# Shaping a minibinder for a SPOC domain

A phenylalanine, set on a helix beside an aspartate, was the landmark of this binding site. The target was a SPOC domain-containing protein from Nephilidae, possibly just one domain of it, and the binder was a helical miniprotein of 71 residues.

Target sequence: MACRHIEKYPTLWMGNLIVNGFTTMVKLIYVAGDISVAFDALPKIGEIPSIFFENDVKTKLIDDHIHKYKKSCVLTALPFGNTEEERQRHASTMFTGVIRYLKSIEATGATGVLLNDEECKVHLYLKSEGSTNILATLAPDWFHAFYDRLFLIVALYK

Starting binder: MEELRRRIIDFLRNAPILKENLSEQYQRFWELMSQFMEKLRKSGEMTPDTLRELASYQRQFEEKIEEAENQ

Predicted structure:
Amino acid sequence: MACRHIEKYPTLWMGNLIVNGFTTMVKLIYVAGDISVAFDALPKIGEIPSIFFENDVKTKLIDDHIHKYKKSCVLTALPFGNTEEERQRHASTMFTGVIRYLKSIEATGATGVLLNDEECKVHLYLKSEGSTNILATLAPDWFHAFYDRLFLIVALYK
Amino acid sequence: MEELRRRIIDFLRNAPILKENLSEQYQRFWELMSQFMEKLRKSGEMTPDTLRELASYQRQFEEKIEEAENQ
């Protein structure tokens, strides 16, 4: 049922998010903003399929960053696997590694570097009241379908 | 671009997607998706219609994966 309402939310990328040594394999789904930001900055096929998030962030104000930059793109990161067993393993790694780590240091997210476009800032956010309110505003159909799923938010700013 | 669309459609209709070959078929499909997205990027054809087209191919593939996993 919910899947029929997501025809405008394509997956743009699959690969690893790496936070403090914790690796989780995800797919990145476009939900809002200027998609050309993602097409320009995300690693291409044949490049290293990883995004490194080196610094934790304690800000809860994703909407401040969206309005601060000339262009932004909001993506969601869902666990990915070629089989259900692989997907469940990667979901477990997301929860017990990345999410648990960030929560243990009271961070709301992390920031990283995109080698294809050094002017592009990439932010990872945990689900929170603030970040989910923004998703519900920007992509209500996506939010209605996926609000209770395990996911992270990846925002690109330039 | 029409040749790539034809290849994607042929893959979705004809590729044998079975429980034992899901990893191979994911790799094949995502190579096609990456090629399609790169052509859209280079041509500047990132419109609401082409985004819906991209999502539609992905939805069709996911349905075949779900069918294969339930066999």

That landmark was the target's Phe39. From there the site ran past Leu12 and Met14 on a strand and a neighbouring loop holding Pro10 and Thr11, out to another loop around Asn82. The binder covered it mainly with its second and third helices.

All structures and outcomes here were computed, so they are a model's predictions of binding and not measurements. Each mutant was compared with the baseline, the best design up to that point. Swapped residues always belong to the binder, and their contact partners to the target.

## R41L and L54N

Binder Arg41 lay against the target's Phe39 and formed a salt bridge with Asp40, while Leu54 rested on Pro10. The mutant ranked far worse, and the model could not place it reliably. Leucine cannot pair with aspartate, and asparagine is a poor cover for a proline ring, so either swap could have been responsible.

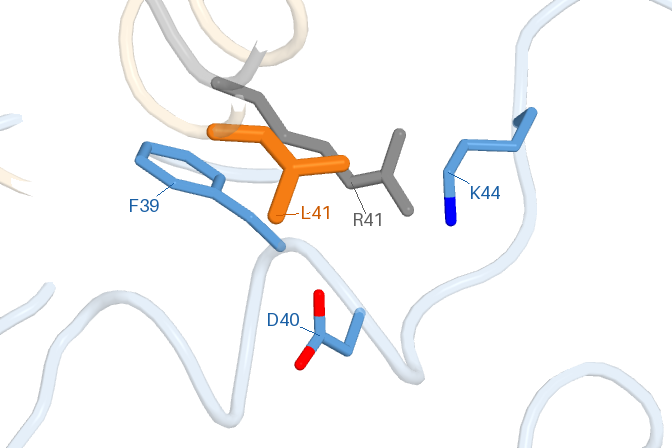
R41L is shown near the target's Phe39, Asp40 and Lys44, with the old side chain gray, the new one orange and target residues blue. Each close-up shows one of several predicted models, with close polar atoms joined by dashes; the discussion ignores those that don't recur across predictions.

## S23G, Q58E and R59W

Ser23 hydrogen-bonded to the target's Asn82. Gln58 lay over Pro10 and Thr11 and bonded to the Thr11 backbone, while Arg59 only grazed Cys3. Predicted binding was much weaker, with no dependable pose. Glutamate lacks glutamine's hydrogen-bond donor and brings a charge to a packed position, making Q58E a plausible but unproven cause.

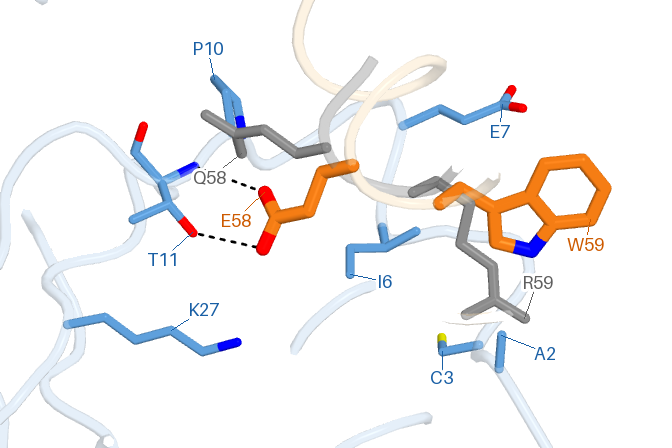
Q58E and R59W are shown with target residues including Cys3, Pro10 and Thr11.

## M37Y and L51W

Met37 nestled against the target's Leu12 and Phe39, and Leu51 touched Ile35. The pair of swaps was predicted to be strongly deleterious. No trustworthy complex emerged, perhaps because bulky, rigid rings did not fit where smaller aliphatic chains had sat.

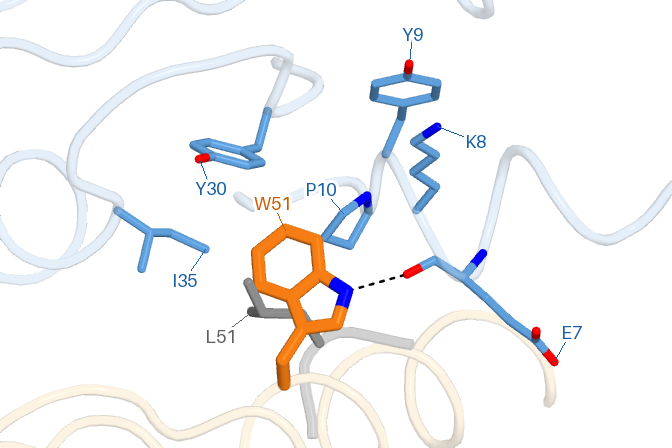
L51W is shown with target residues including Pro10, Tyr30 and Ile35.

## S23T, W30V and E69D

Ser23 contacted the target's Asn82, Trp30 covered Thr11 and Met14, and Glu69 bonded to the backbone of Glu84. This mutant ranked far below the baseline, and its position on the target was uncertain. The most drastic swap was W30V, which probably left much of the surface under the indole ring uncovered.

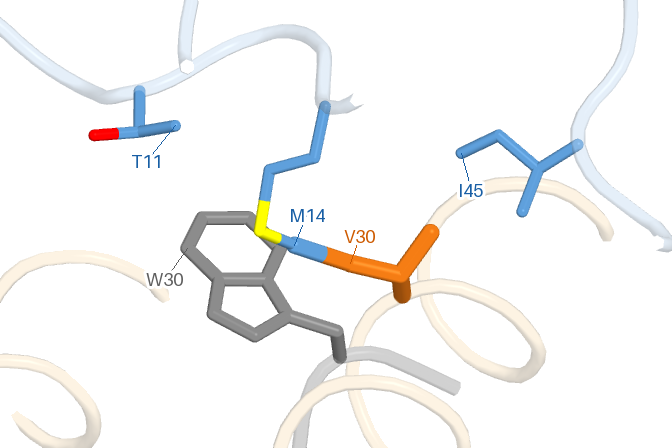
W30V is shown beside the target's Thr11, Met14 and Ile45.

## L40F and E69K

Binder Leu40 had no lasting contact with the target, while Glu69 bonded to the Glu84 backbone despite lying near that residue's like charge. Predicted binding fell sharply, and the model found no reliable pose. Lysine might seem a natural partner for Glu84, but it cannot accept a hydrogen bond as a carboxylate can.

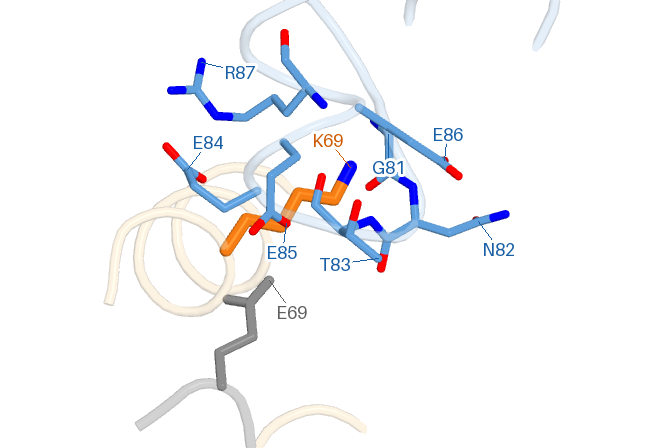
E69K, with the mutant laid onto the earlier design's pose, is shown by the target loop around Thr83 and Glu84.

## L40A and E69K

Here Leu40, with no steady target partner, became alanine, and Glu69 again traded its backbone-bonding carboxylate for lysine. The result ranked far worse and likewise lacked a convincing pose. The shared lysine was a suspect, but Leu40 may have supported the binder's own fold and tolerated neither growth nor shrinkage.

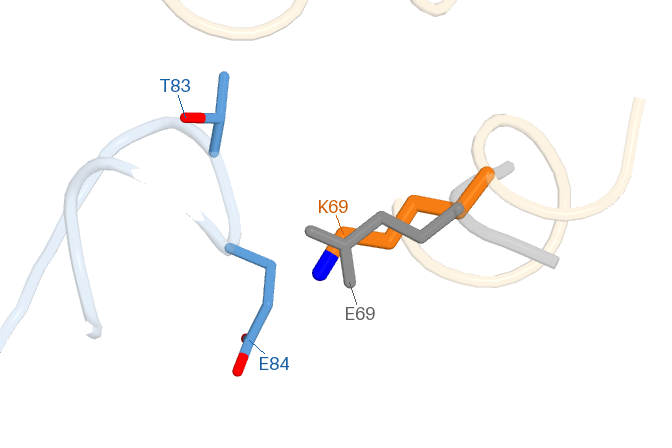
E69K is shown near the target's Thr83 and Glu84.

## S23T and R41Y

Ser23 bonded to the target's Asn82. Arg41 contacted Phe39 and Asp40, but also brought its positive charge close to Lys44. Predicted binding was stronger, and the mutant became the baseline.

Tyr41 lay against Ser36 and Phe39 and hydrogen-bonded to Asp40. Thr23 still touched Asn82, without the hydrogen bond, and binder Leu51 gained contact with Pro10 and Tyr30. Tyrosine plausibly suited this spot by offering a ring to Phe39 and a hydroxyl to Asp40, with no charge to repel Lys44, although its effect was not isolated.

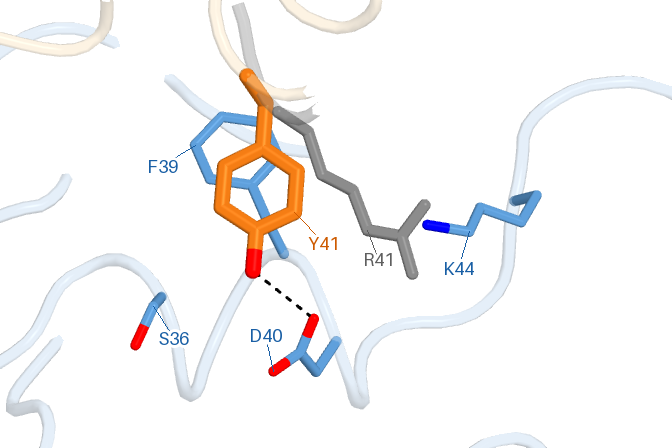
R41Y is shown among the target's Ser36, Phe39, Asp40 and Lys44.

## M37H and A55K

Met37 sat against the target's Leu12 and Phe39, and little Ala55 lay close to Glu7 and Pro10. These swaps were predicted to be highly deleterious, leaving no credible pose. Histidine put a polar ring on a greasy patch, and lysine may have needed more room than position 55 allowed.

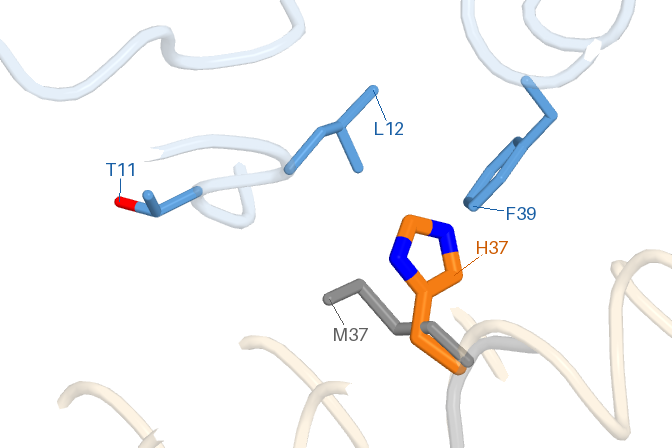
M37H, with the mutant laid onto the earlier design's pose, is shown by the target's Thr11, Leu12 and Phe39.

## R59N and E69D

In the baseline, Arg59 merely brushed the target's Glu7, while Glu69 touched Thr83 and Glu84 and bonded to the Glu84 backbone. The mutant ranked better, so both swaps were carried forward.

Asn59 settled against His5, and the shorter Asp69 kept the Thr83 contact and the backbone bond. Elsewhere, binder Thr23 lost its packing against Asn82, and Glu62 its salt bridge with Lys27, so the contacts did not fully explain the gain. With S23T and E69D both now in the baseline, W30V looked the likeliest cause of their earlier poor showing.

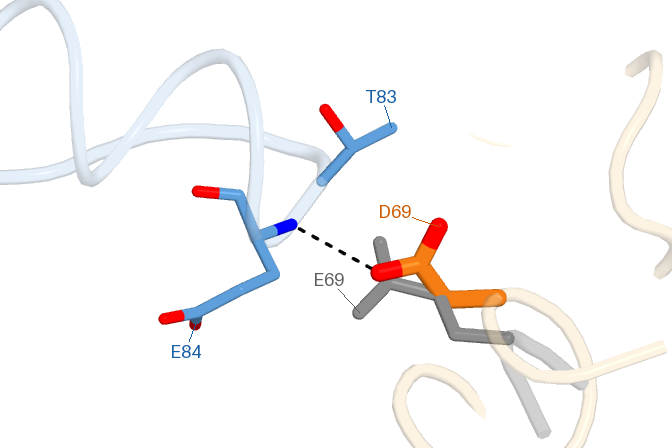
E69D is shown beside the target's Thr83 and Glu84.

## M37I, M46Y and Q58T

Met37 touched the target's Leu12 and Phe39, Met46 reached from a binder loop to Ile35 and Phe39, and Gln58 contacted Pro10 and Thr11. Predicted binding was far weaker, and no pose could be trusted. Isoleucine and threonine may have been too short to reach the old partners, and tyrosine too bulky.

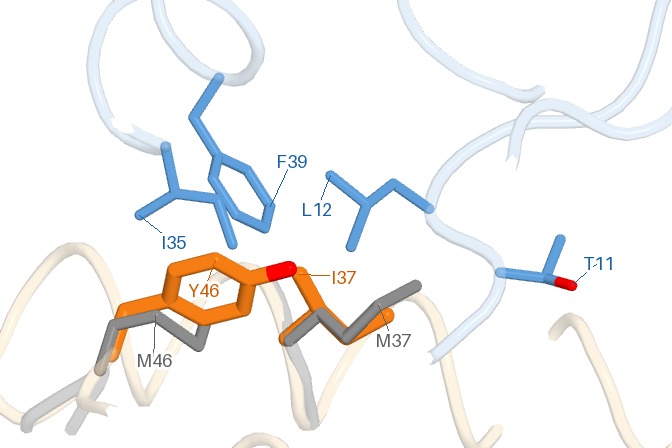
M37I and M46Y, with the mutant laid onto the earlier design's pose, are shown by the target's Thr11, Leu12, Ile35 and Phe39.

## M37Q and E62D

Met37 spanned the target's Leu12 and Phe39, whereas Glu62 now only skimmed Lys27. The mutant ranked much worse and could not be placed with confidence. Glutamine is about as long as methionine, so its polar tip may have been the problem, though shortening Glu62 could also have contributed.

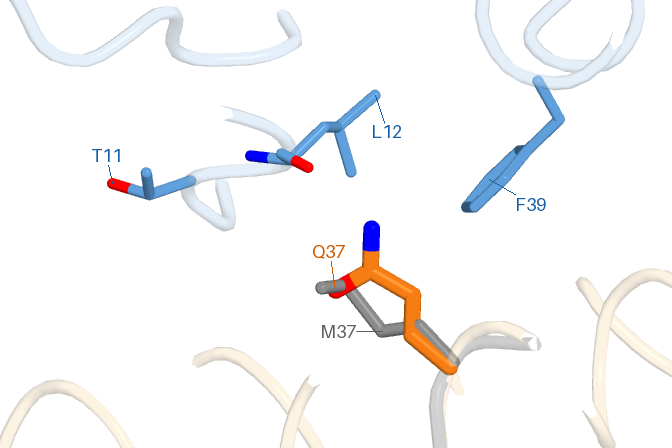
M37Q, with the mutant laid onto the earlier design's pose, is shown near the target's Thr11, Leu12 and Phe39.

## M37V and I65Q

Met37, lying on the target's Leu12 and Phe39, was swapped along with Ile65, which hardly met Asn82. The combination was predicted to be strongly deleterious.

Val37 kept Phe39 but no longer reached Leu12, and binder Leu51 lost Pro10. Gln65 lay against Asn82 and bonded to the backbone of Gly81 and Asn82. New hydrogen bonds at the edge apparently could not repay lost hydrophobic packing at the centre.

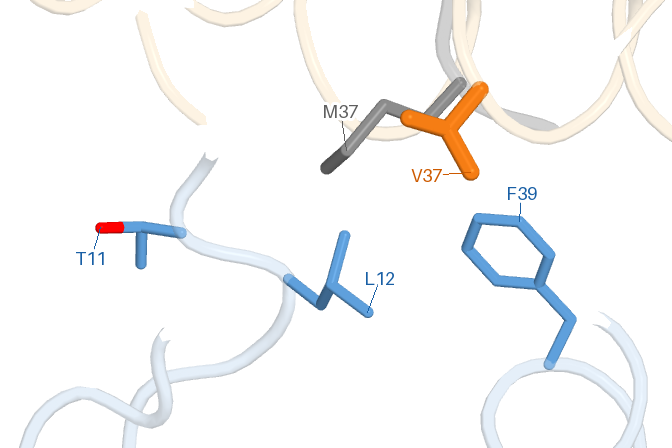
M37V is shown with the target's Thr11, Leu12 and Phe39.

## L51F and N59K

Leu51 rested on the target's Pro10 and Tyr30, and Asn59 on His5. Predicted binding dropped steeply.

Phe51 kept leucine's partners and added Ile35, but Lys59 left His5 and only grazed Cys3. Binder Arg52 also came away from Lys8, and Leu54 from Pro10. The larger ring may have nudged the third helix off the target loop, gaining contact locally at its neighbours' expense.

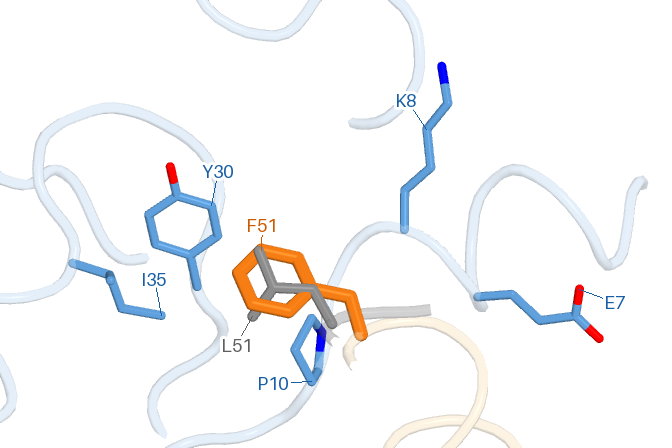
L51F is shown among the target's Glu7, Lys8, Pro10, Tyr30 and Ile35.

## Y41V, L54F and E66L

Tyr41 contacted the target's Ser36, Phe39 and Asp40, Leu54 lay on Pro10, and Glu66 touched Met1. This mutant fell far down the ranking.

Val41 still met Ser36 and Phe39 but could not bond to Asp40. Phe54 stayed on Pro10, and Leu66 found no steady partner. Phe39 gained binder Glu38 as a neighbour but lost Met46. Poorer coverage of Phe39 and Asp40 was one possible explanation.

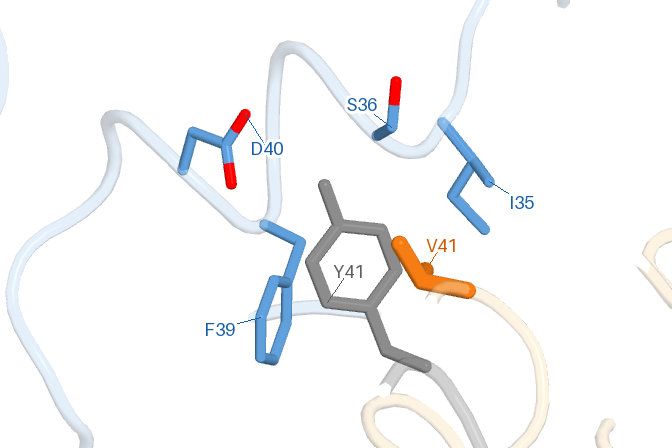
Y41V is shown by the target's Ile35, Ser36, Phe39 and Asp40.

## E38Y and Y41S

Glu38 lay just within reach of the target's Lys44, while Tyr41 covered Ser36 and Phe39 and bonded to Asp40. Predicted binding was weaker.

Tyr38 only brushed Phe39 and Lys44, and Ser41 retained Phe39 alone. Binder Lys42 picked up a salt bridge with Asp40, perhaps softening the loss, and Leu51 gained Lys8. A hydroxyl without the ring's reach seemed insufficient at position 41.

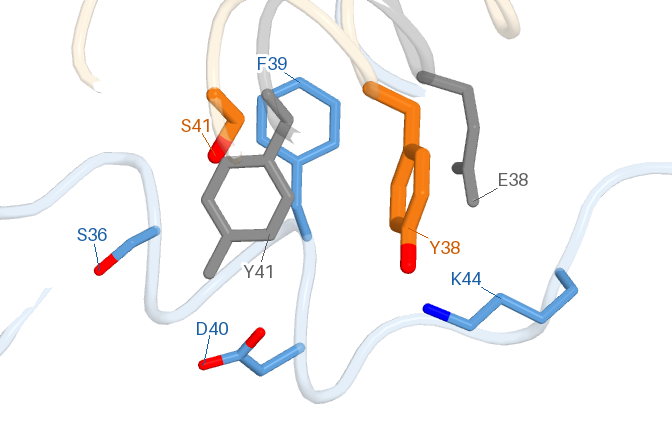
Y41S and E38Y are shown with the target's Ser36, Phe39, Asp40 and Lys44.

## N59R and E63A

Asn59 and Glu63 both touched the target's His5, with Glu63 also hydrogen-bonding to it. The mutant ranked far worse.

Arg59 only skimmed Ile6 and Glu7, and Ala63 had no stable contact, although binder Glu62 regained its salt bridge with Lys27. Releasing this stretch of the target at both positions together may have been the cost.

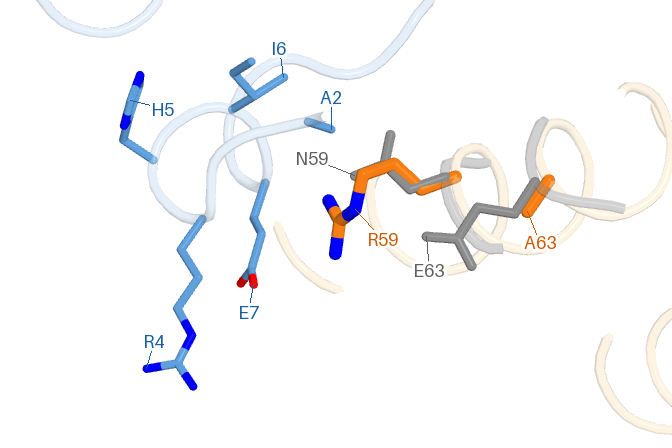
N59R and E63A are shown near the target's Ala2, Arg4, His5, Ile6 and Glu7.

## T23A, Y26N and E63A

Thr23 hydrogen-bonded to the target's Asn82 in the current baseline, Tyr26 lay on Phe80 and Asn82, and Glu63 bonded to His5. The swaps were predicted to be beneficial together, and all were kept.

Ala23 tucked against Asn82, while Asn26 gave up Phe80 and hydrogen-bonded to Asn82. Ala63 again had no steady partner, but binder Asn59 now bonded to the Ile6 backbone and Glu62 paired with Lys27. Paired amides may have suited this polar loop. E63A was evidently tolerable here, which cast suspicion on N59R in the previous mutant.

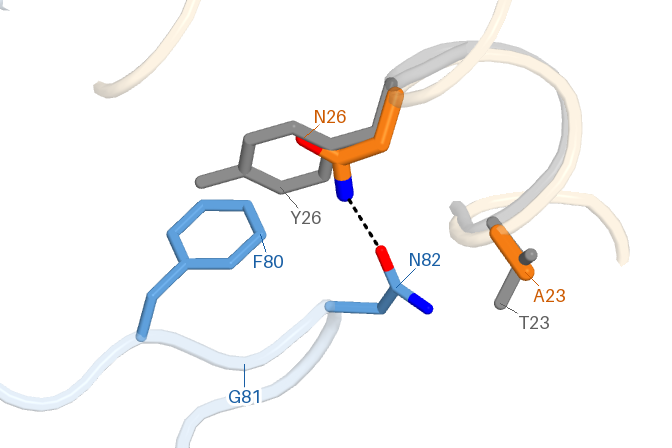
Y26N and T23A are shown beside the target's Phe80, Gly81 and Asn82.

## The final design

This last mutant was the best overall. Carrying S23A, Y26N, R41Y, R59N, E63A and E69D, it ranked far better than the start, and its interface was predicted with confidence.

Final binder: MEELRRRIIDFLRNAPILKENLAEQNQRFWELMSQFMEKLYKSGEMTPDTLRELASYQNQFEAKIEEADNQ

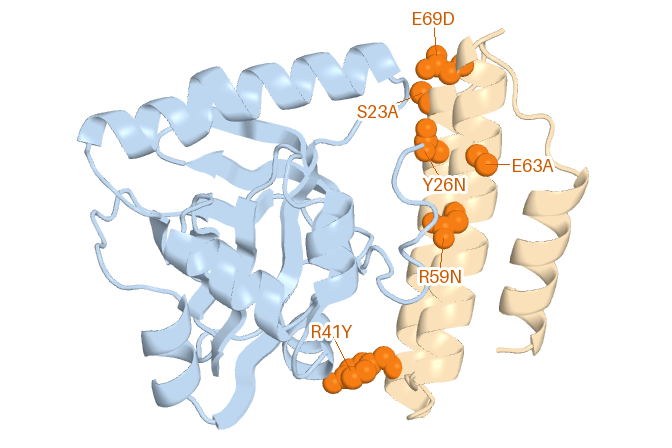
The whole final complex is shown with the target pale blue, the binder pale orange and the side chains that differ from the start as orange spheres.

## What this target wants from a binder

The predictions favored a closely fitted hydrophobic centre: binder Trp30 over the target's Thr11 and Met14, Met37 between Leu12 and Phe39, Met46 against Ile35 and Phe39, and Leu51, Leu54 and a small Ala55 around Pro10. At position 41 they favored tyrosine, able both to cover Phe39 and to bond to Asp40.

Around that centre, they favored polar groups that met the target's backbone: binder Gln58 at Thr11, Asn59 at Ile6 and Asp69 at Glu84. Ala23 and Asn26 suited the target's Asn82, and binder Glu38 and Glu62 complemented Lys44 and Lys27.

They disfavored mutants that replaced Met37, shrank Trp30 or Tyr41, put an aromatic ring at 51, or placed a long positive side chain at 59 or 69. Every swap came with others, so these preferences were inferences from combinations, and whether any of the designs really binds remained unknown.